Scientist: A threonine sits on a strand amid a largely hydrophobic patch of the target, an AsnC family transcriptional regulator.

The target sequence is: MVRAYVLITATAGKALEVVERLRSSPGVIHADAITGEYDVIAEVEAEDIAGIGRLVVERVQSNGVLKTITCLAVQ

The starting nanobody is: EVQLVESGGGLVQPGGSLTLSCAASGFNSRNALRAWYRQAPGKKRELVAYIDYDIPIFYMKSVKGRFTISRDNAKNSVYLQMNSLRAEDTAVYYCAAFDLDNPPEYWGQGTLVTVSS

Computed backbone of the complex, before any changes:
């Protein structure tokens, strides 16, 4: 398994909706609304690196999400 | 148009060394991961090593200590230095580039490495 953290910029007023959707999505381990520059952080997993990219586009970058920055977990 | 081109494959004796190169063109993402994969006949393609923009990050267990991934940003190229080669390293080696926020990934055509007496 490969893990990644996704930093998410949400549409104004949508961060809670995004978190709730992500917490119910396959491959999403955790999701939280956060303070600071980004609105939501998610921890995700897939079988390989390409799977992380597909998960981000298909499950994370849906309605309410303006931008993602995806960082592979190194350990 | 993104193109990745591998070179440096060939026939080498066990214990020998090769350097693989992967030149990219049309590839403009600062955050792209660059990786080497390999595929032996009849086996699944497997991740060998990857490098983040600034940091060589991962090696598969069987190559750690023998292979080194590196990157030359000025030449938009990634390298795999392969030392102490073994018969089990025989495979077609592919380079790949990933933008995890904007798939799909890109692949080269592959370069054959044969380790044989």
């Amino acid at each position: 398994m490969v893990r990644a953290y996704v930093l998410i910029t949400a549409t104004a007023g949508k961060a809670l909706e995004v978190v709730e959707r992500l917490r119910s999505s396959p491959g999403v381990i955790h999701a939280d609304a956060i303070t600071g520059e980004y609105d939501v952080i998610a921890e995700v997993e897939a079988e390989d690196i390409a799977g992380i990219g597909r998960l981000v586009v298909e499950r994370v970058q849906s309605n309410g999400v303006l931008k993602t920055i995806t960082c592979l977990a190194v350990q | 148009e993104v193109q990745l081109v591998e070179s440096g494959g060939g026939l080498v004796q066990p214990g020998g060394s090769l350097t693989l190169s992967c030149a990219a063109s049309g590839f403009n993402s600062r955050n792209a991961l660059r990786a080497w994969y390999r595929q032996a006949p009849g086996k699944k393609r497997e991740l060998v090593a990857y490098i983040d923009y600034d940091i060589p990050i991962f090696y598969m267990k069987s190559v750690k200590g023998r292979f080194t991934i590196s990157r030359d940003n000025a030449k938009n190229s990634v390298y795999l230095q392969m030392n102490s080669l073994r018969a089990e390293d025989t495979a077609v080696y592919y380079c790949a580039a990933f933008d995890l926020d904007n798939p799909p990934e890109y692949w080269g055509q592959g370069t054959l490495v044969t380790v044989s007496s």

How does the nanobody meet that threonine?

Colleague: It is target T70, numbering each chain sequentially rather than by an antibody scheme. Nanobody D101, in CDR3, hydrogen-bonds to its side chain and backbone, and to target T68. D101 also rests against target T68, I69 and T70, while its own backbone bonds to target Q61. All structures and binding changes here are computational predictions, not observations.

Scientist: What does S29F+Y50F+N102R do to the nanobody?

Colleague: Y50 in CDR2 lies against target I49 and L72, while S29 in CDR1 and N102 in CDR3 have no stable contacts. The mutant is predicted to be very damaging. No reliable bound arrangement emerges, so the cause is unclear, and the starting design remains the current lead.

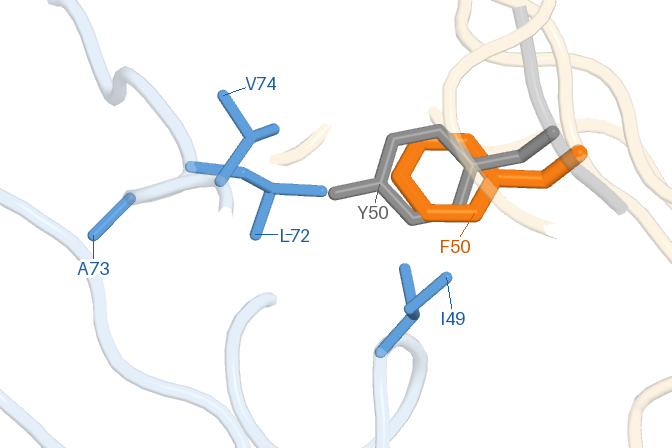
Y50F is shown with the old side chain gray, the new one orange, and target I49, L72, A73 and V74 blue. Each close-up shows one of several predicted models, with close polar atoms joined by dashes; the description keeps to bonds found in a majority of the models.

Scientist: And L33M+Y50W+D101Q?

Colleague: L33 in CDR1 touches target L72, as Y50 does, and D101 bonds to the threonines. The predicted effect is strongly negative, with no dependable complex. Losing the carboxylate may weaken those bonds, though tryptophan could also crowd its neighbours.

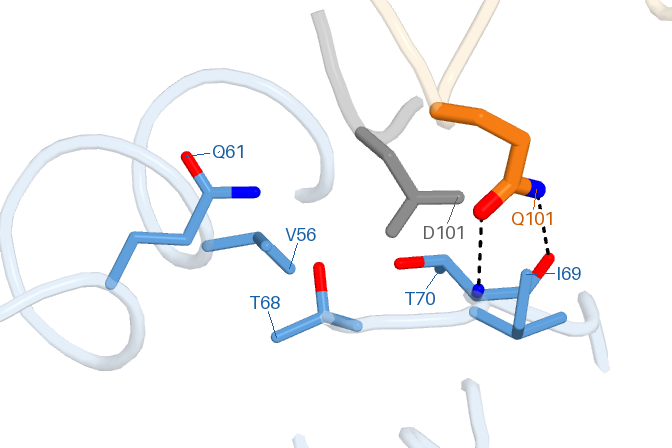
D101Q appears beside target Q61, T68, I69 and T70.

Scientist: What about R34M+Y50F+I57T?

Colleague: R34 in CDR1 has no lasting contact. In CDR2, Y50 meets target I49 and L72, and I57 meets target V74. This is predicted to be advantageous and becomes the current lead. F50 and T57 keep the same partners, and M34 gains none. Phenylalanine may suit the nonpolar patch better, but no mutation is isolated.

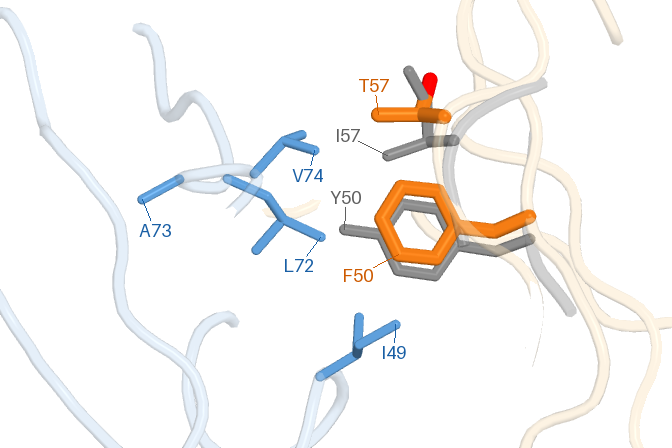
Y50F+I57T is shown with target I49, L72 and V74.

Scientist: How does L33I+L100F+D101P compare?

Colleague: L33 touches target L72, and CDR3's L100 nestles among target I49, I52, T70 and L72, beside D101's hydrogen bonds. It is predicted to be severely harmful, and the nanobody cannot be placed reliably. Proline lacks both a carboxylate and a backbone NH, which probably undermines those bonds.

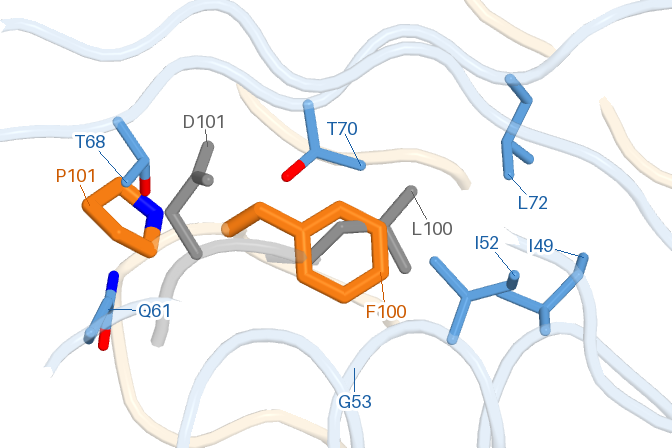
L100F+D101P appears among target I49, I52, Q61, T68, T70 and L72.

Scientist: And L33H+D101S+E105D?

Colleague: L33 meets target L72, D101 holds the threonines, and E105 in CDR3 grazes target A50. The predicted effect is very negative, leaving no trustworthy complex. Serine may be too short to reproduce aspartate's bonds.

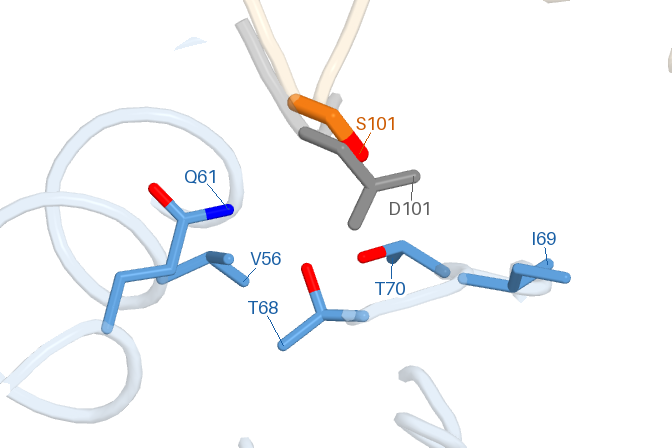
D101S is drawn with target Q61, T68 and T70.

Scientist: What happens with L100T+D101V+P103F?

Colleague: L100 occupies the hydrophobic patch, D101 bonds to the strand, and CDR3's P103 lies on target helix residues G53 and V57. This is predicted to be highly damaging, with no convincing placement. Valine's side chain cannot hydrogen-bond, and phenylalanine may crowd the helix.

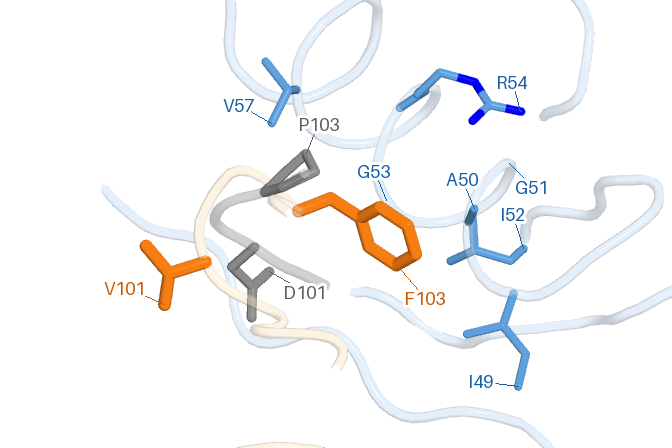
D101V+P103F is overlaid on the earlier design's pose near target G53, R54 and V57.

Scientist: And F50Y+I55G+P103A?

Colleague: F50 touches target I49 and L72, P103 touches the helix, and I55 in CDR2 has no stable partner. The mutant is predicted to be harmful. Y50 and A103 retain the contacts and G55 adds none, but nanobody L100 loses target I52. The loop may sit less snugly, though the responsible mutation is unclear.

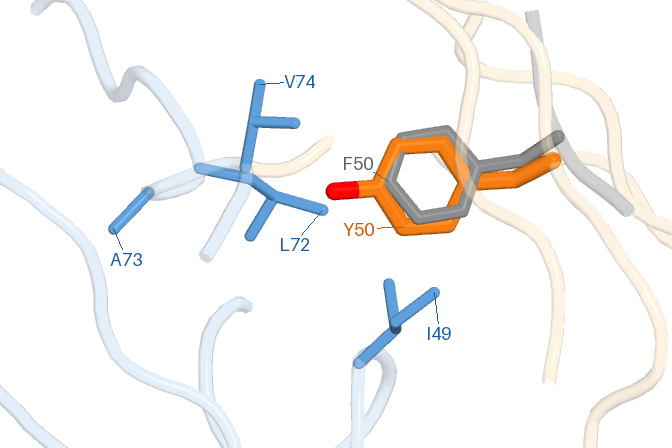
F50Y appears beside target I49 and L72.

Scientist: What of F50Y+F98R+P103G?

Colleague: F50 and CDR3's F98 both touch target I49, F98 also covers target A50, and P103 meets the helix. The predicted effect is strongly negative, and the binding geometry is uncertain. Arginine may bring charge onto a nonpolar surface, while glycine could loosen the loop.

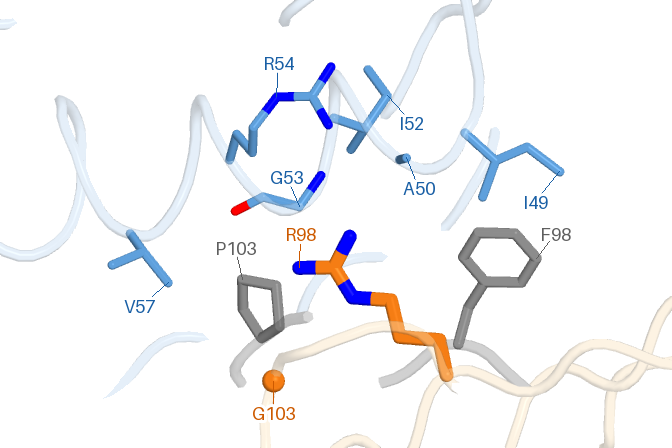
F98R+P103G is laid onto the earlier design's pose beside target I49, A50, G53 and V57.

Scientist: And F58N+D101N+P103G?

Colleague: F58 in CDR2 has no persistent contact, whereas D101 engages the strand and P103 the helix. This is predicted to be very harmful, without a credible complex. Asparagine keeps aspartate's size but replaces an acceptor with a donor, which might disrupt bonding. Glycine's flexibility could contribute too.

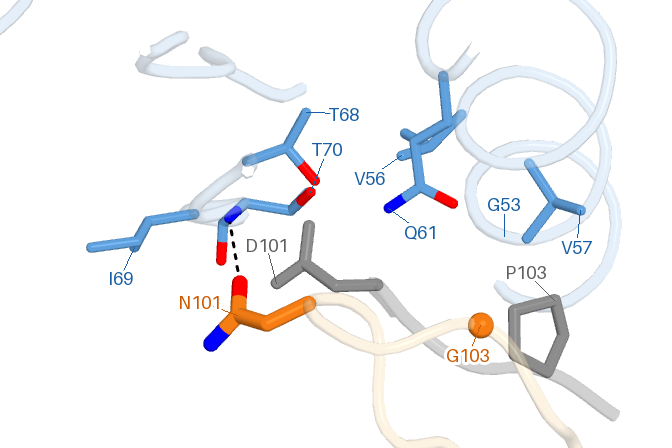
D101N+P103G is shown with target G53, V57, Q61, T68 and T70.

Scientist: How about T57G+L100T+D101P?

Colleague: T57 touches target V74, L100 the hydrophobic patch, and D101 the threonines. It is predicted to be severely damaging. No reliable arrangement appears, plausibly because nonpolar packing and hydrogen bonding are reduced together.

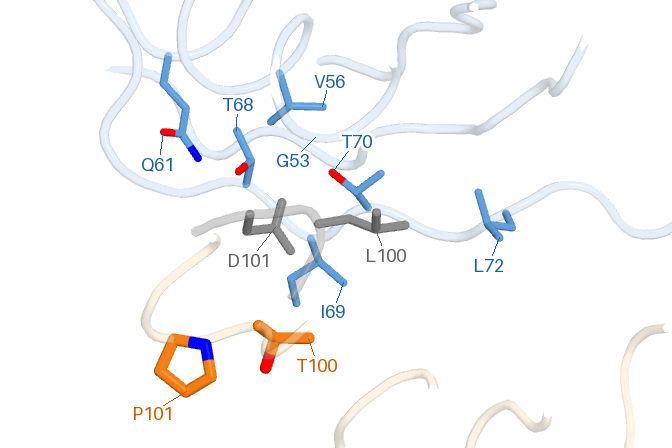
L100T+D101P is superimposed on the earlier design's pose near target T68, T70 and L72.

Scientist: And F58N+P103A+P104L?

Colleague: P103 rests on target G53 and V57, while F58 and CDR3's P104 lack stable contacts. The predicted effect is positive, making this the current lead. A103 keeps the helix contacts, and N58 and L104 add none. Elsewhere, nanobody L33 gains target I49, and Y59 in CDR2 touches target V2 and bonds to the backbone of target M1. Replacing the prolines may let the nanobody settle differently, though F58N could also matter.

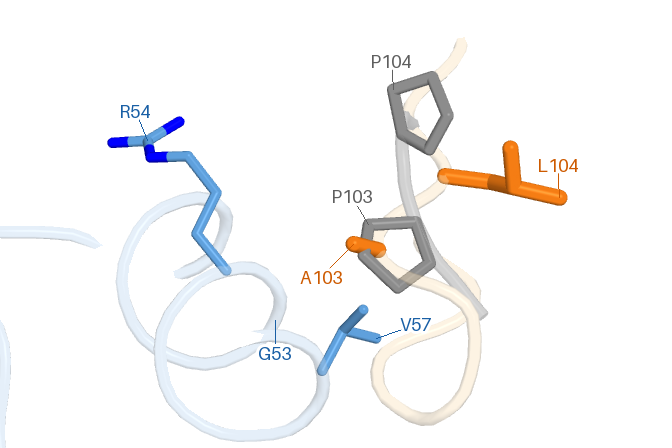
P103A+P104L appears with target G53, R54 and V57.

Scientist: What does L33H+I55P+F98Y do?

Colleague: L33 now touches target I49 and L72, I55 brushes target V74, and F98 covers target I49 and A50. It is predicted to be damaging. H33 bonds to the backbone of target T70 and meets target C71 and L72. Y98 keeps its partners, and P55 has none. However, nanobody Y59 loses target M1 and V2, and L100 loses target I52, which may outweigh the new bond.

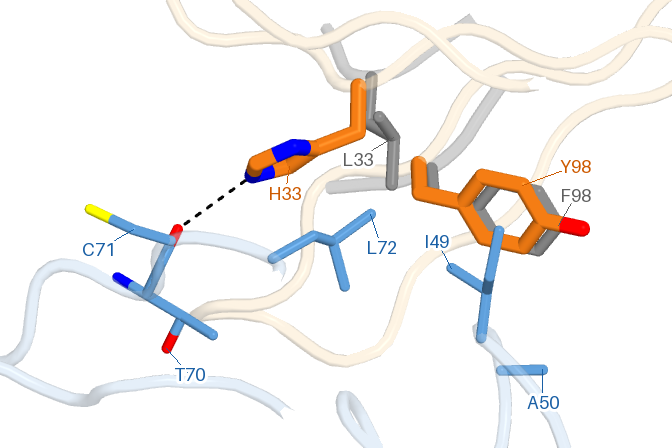
L33H+F98Y is drawn with target I49, A50, T70, C71 and L72.

Scientist: And T57Y+F98I+L100Y?

Colleague: T57 skims target V74, F98 covers target I49 and A50, and L100 sits in the hydrophobic patch, also reaching target G53. The predicted effect is very negative, with no dependable placement. Tyrosine may be too bulky for leucine's space.

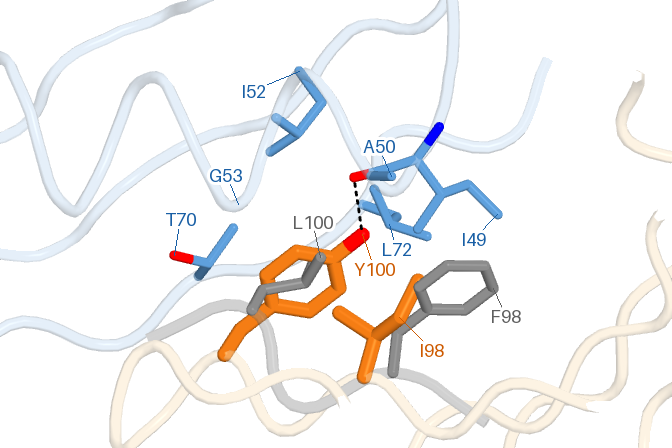
F98I+L100Y appears among target I49, A50, I52, T70 and L72.

Scientist: What about R30S+A32Y+N102R?

Colleague: R30 and A32 in CDR1 have no stable contacts, and N102 grazes target V57. This is predicted to be helpful and becomes the current lead. S30, Y32 and R102 engage no more than their predecessors, though nanobody T57 now rests against target V74. The contacts hardly explain the gain. With Y50F and N102R both carried forward, S29F looks the likeliest problem in the first mutant, although the backgrounds differ.

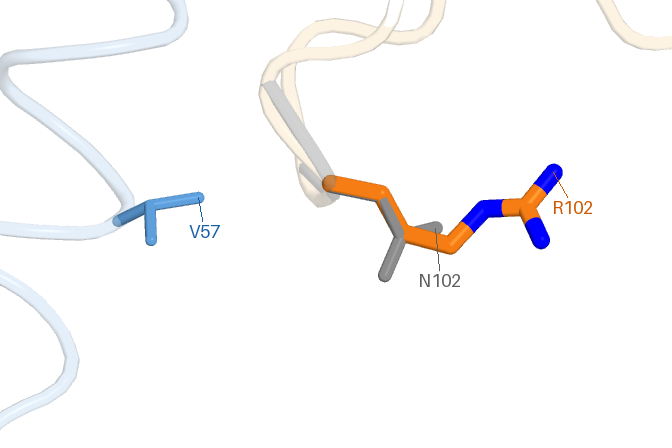
N102R is shown beside target V57.

Scientist: And L33P+Y53D+D101H?

Colleague: L33 touches target L72, D101 holds the threonines, and Y53 in CDR2 has no lasting contact. The mutant is predicted to be very harmful. P33 keeps its partner and D53 has none, but H101 only brushes the site, without hydrogen bonds. Nanobody L47, Y59 and L100 lose target I49, M1 and I52, respectively. Nanobody I55 and A103 gain target V74 and R54, and T57 bonds to the backbone of target Q75, apparently too little compensation.

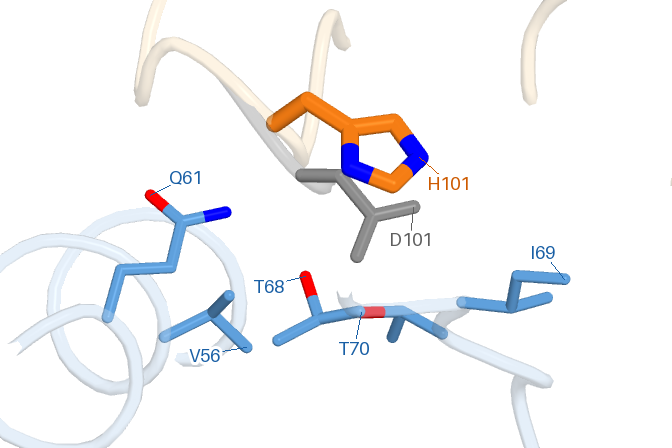
D101H appears with target Q61, T68, I69 and T70.

Scientist: How does F50M+D101W+A103V fare?

Colleague: F50 meets target L72, D101 the strand, and A103 the helix. It is predicted to be highly damaging, and no convincing complex forms. Tryptophan probably cannot fit or bond as aspartate does.

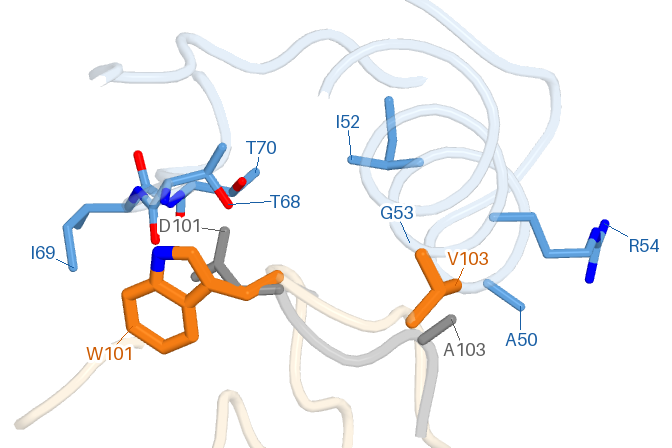
D101W+A103V is overlaid on the earlier design's pose near target G53, R54, T68 and T70.

Scientist: And L33I+T57A+R102Q?

Colleague: L33 touches target L72, T57 touches target V74, and R102 skims target V57. The predicted effect is negative. I33 and Q102 keep similar contacts, but A57 loses its partner, and nanobody Y59 loses its bond to target M1. Alanine may be too small to support this edge.

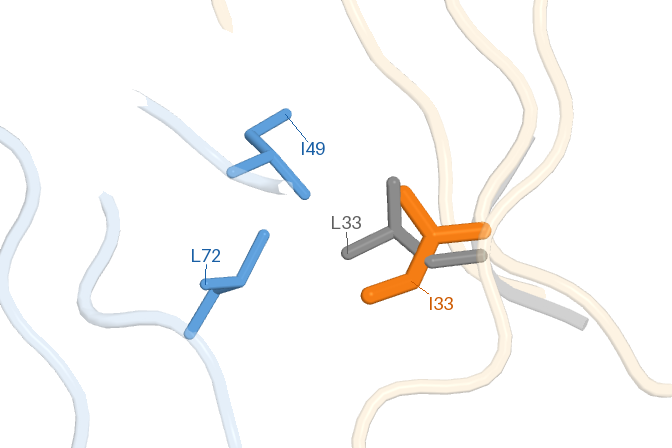
L33I is drawn beside target I49 and L72.

Scientist: What of L33D+Y53T+D101E?

Colleague: L33 meets target L72, Y53 has no stable partner, and D101 bonds to target Q61, T68 and T70. This is predicted to be harmful. E101 preserves those bonds, T53 adds nothing, and nanobody A103 gains target R54, but D33 only grazes target L72. Charge beside that leucine may be the cost, though glutamate's extra length could matter.

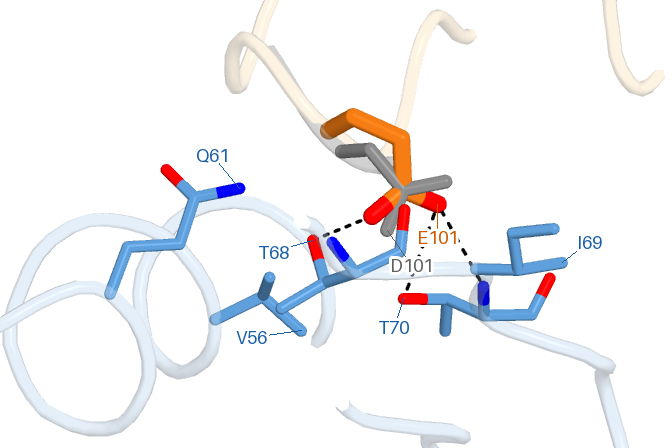
D101E is shown with target Q61, T68, I69 and T70.

Scientist: And L100F+A103D+E105W?

Colleague: L100 occupies the hydrophobic patch, A103 meets target G53 and V57, and E105 brushes target A50 and R54. It is predicted to be severely damaging, with no reliable geometry. Phenylalanine may overfill the patch, and aspartate probably suits the nonpolar helix face poorly.

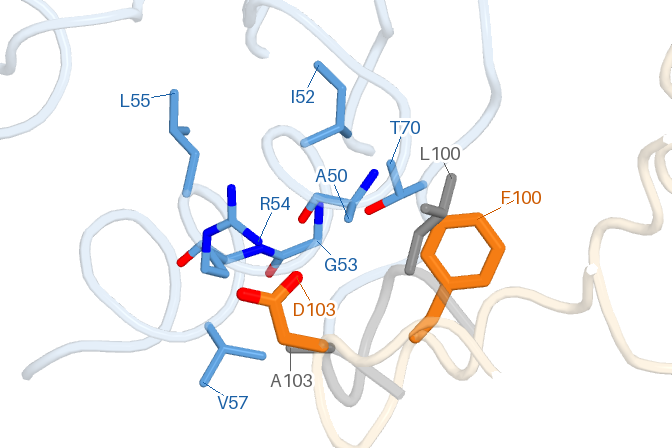
L100F+A103D is laid onto the earlier design's pose near target I52, G53, V57 and T70.

Scientist: Which design comes out best overall?

Colleague: The one carrying R30S+A32Y+R34M+Y50F+I57T+F58N+N102R+P103A+P104L. Its interface is confidently modelled, and the combination is predicted to be highly advantageous over the start.

Its sequence is: EVQLVESGGGLVQPGGSLTLSCAASGFNSSNYLMAWYRQAPGKKRELVAFIDYDIPTNYMKSVKGRFTISRDNAKNSVYLQMNSLRAEDTAVYYCAAFDLDRALEYWGQGTLVTVSS

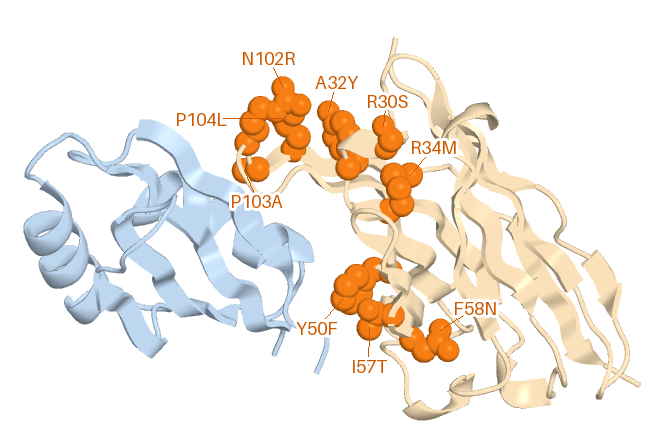
The whole final complex shows the target in pale blue and the nanobody in pale orange, with side chains that differ from the start as orange spheres.

Scientist: So what does this target want from a binder?

Colleague: The predictions favor a carboxylate flanked by close hydrophobic packing. Nanobody D101 supplies it, bonding to target T68 and T70. Only glutamate preserves those bonds, and every mutant replacing D101 falls behind, although each carries other mutations too.

Around it, they favor leucine at nanobody position 100 for target I49, I52 and L72, phenylalanine at 98 for target I49 and A50, and compact alanine or proline at 103 against target G53 and V57. Nonpolar L33 and F50 cover target L72, and framework L47 meets target I49. At the edge, nanobody T57 rests on target V74, and Y59 bonds to the backbone of target M1.

The predictions argue against losing the acid at nanobody position 101, putting aromatics or threonine at 100, adding bulk or glycine at 103, and introducing charge at 33, 98 or 103.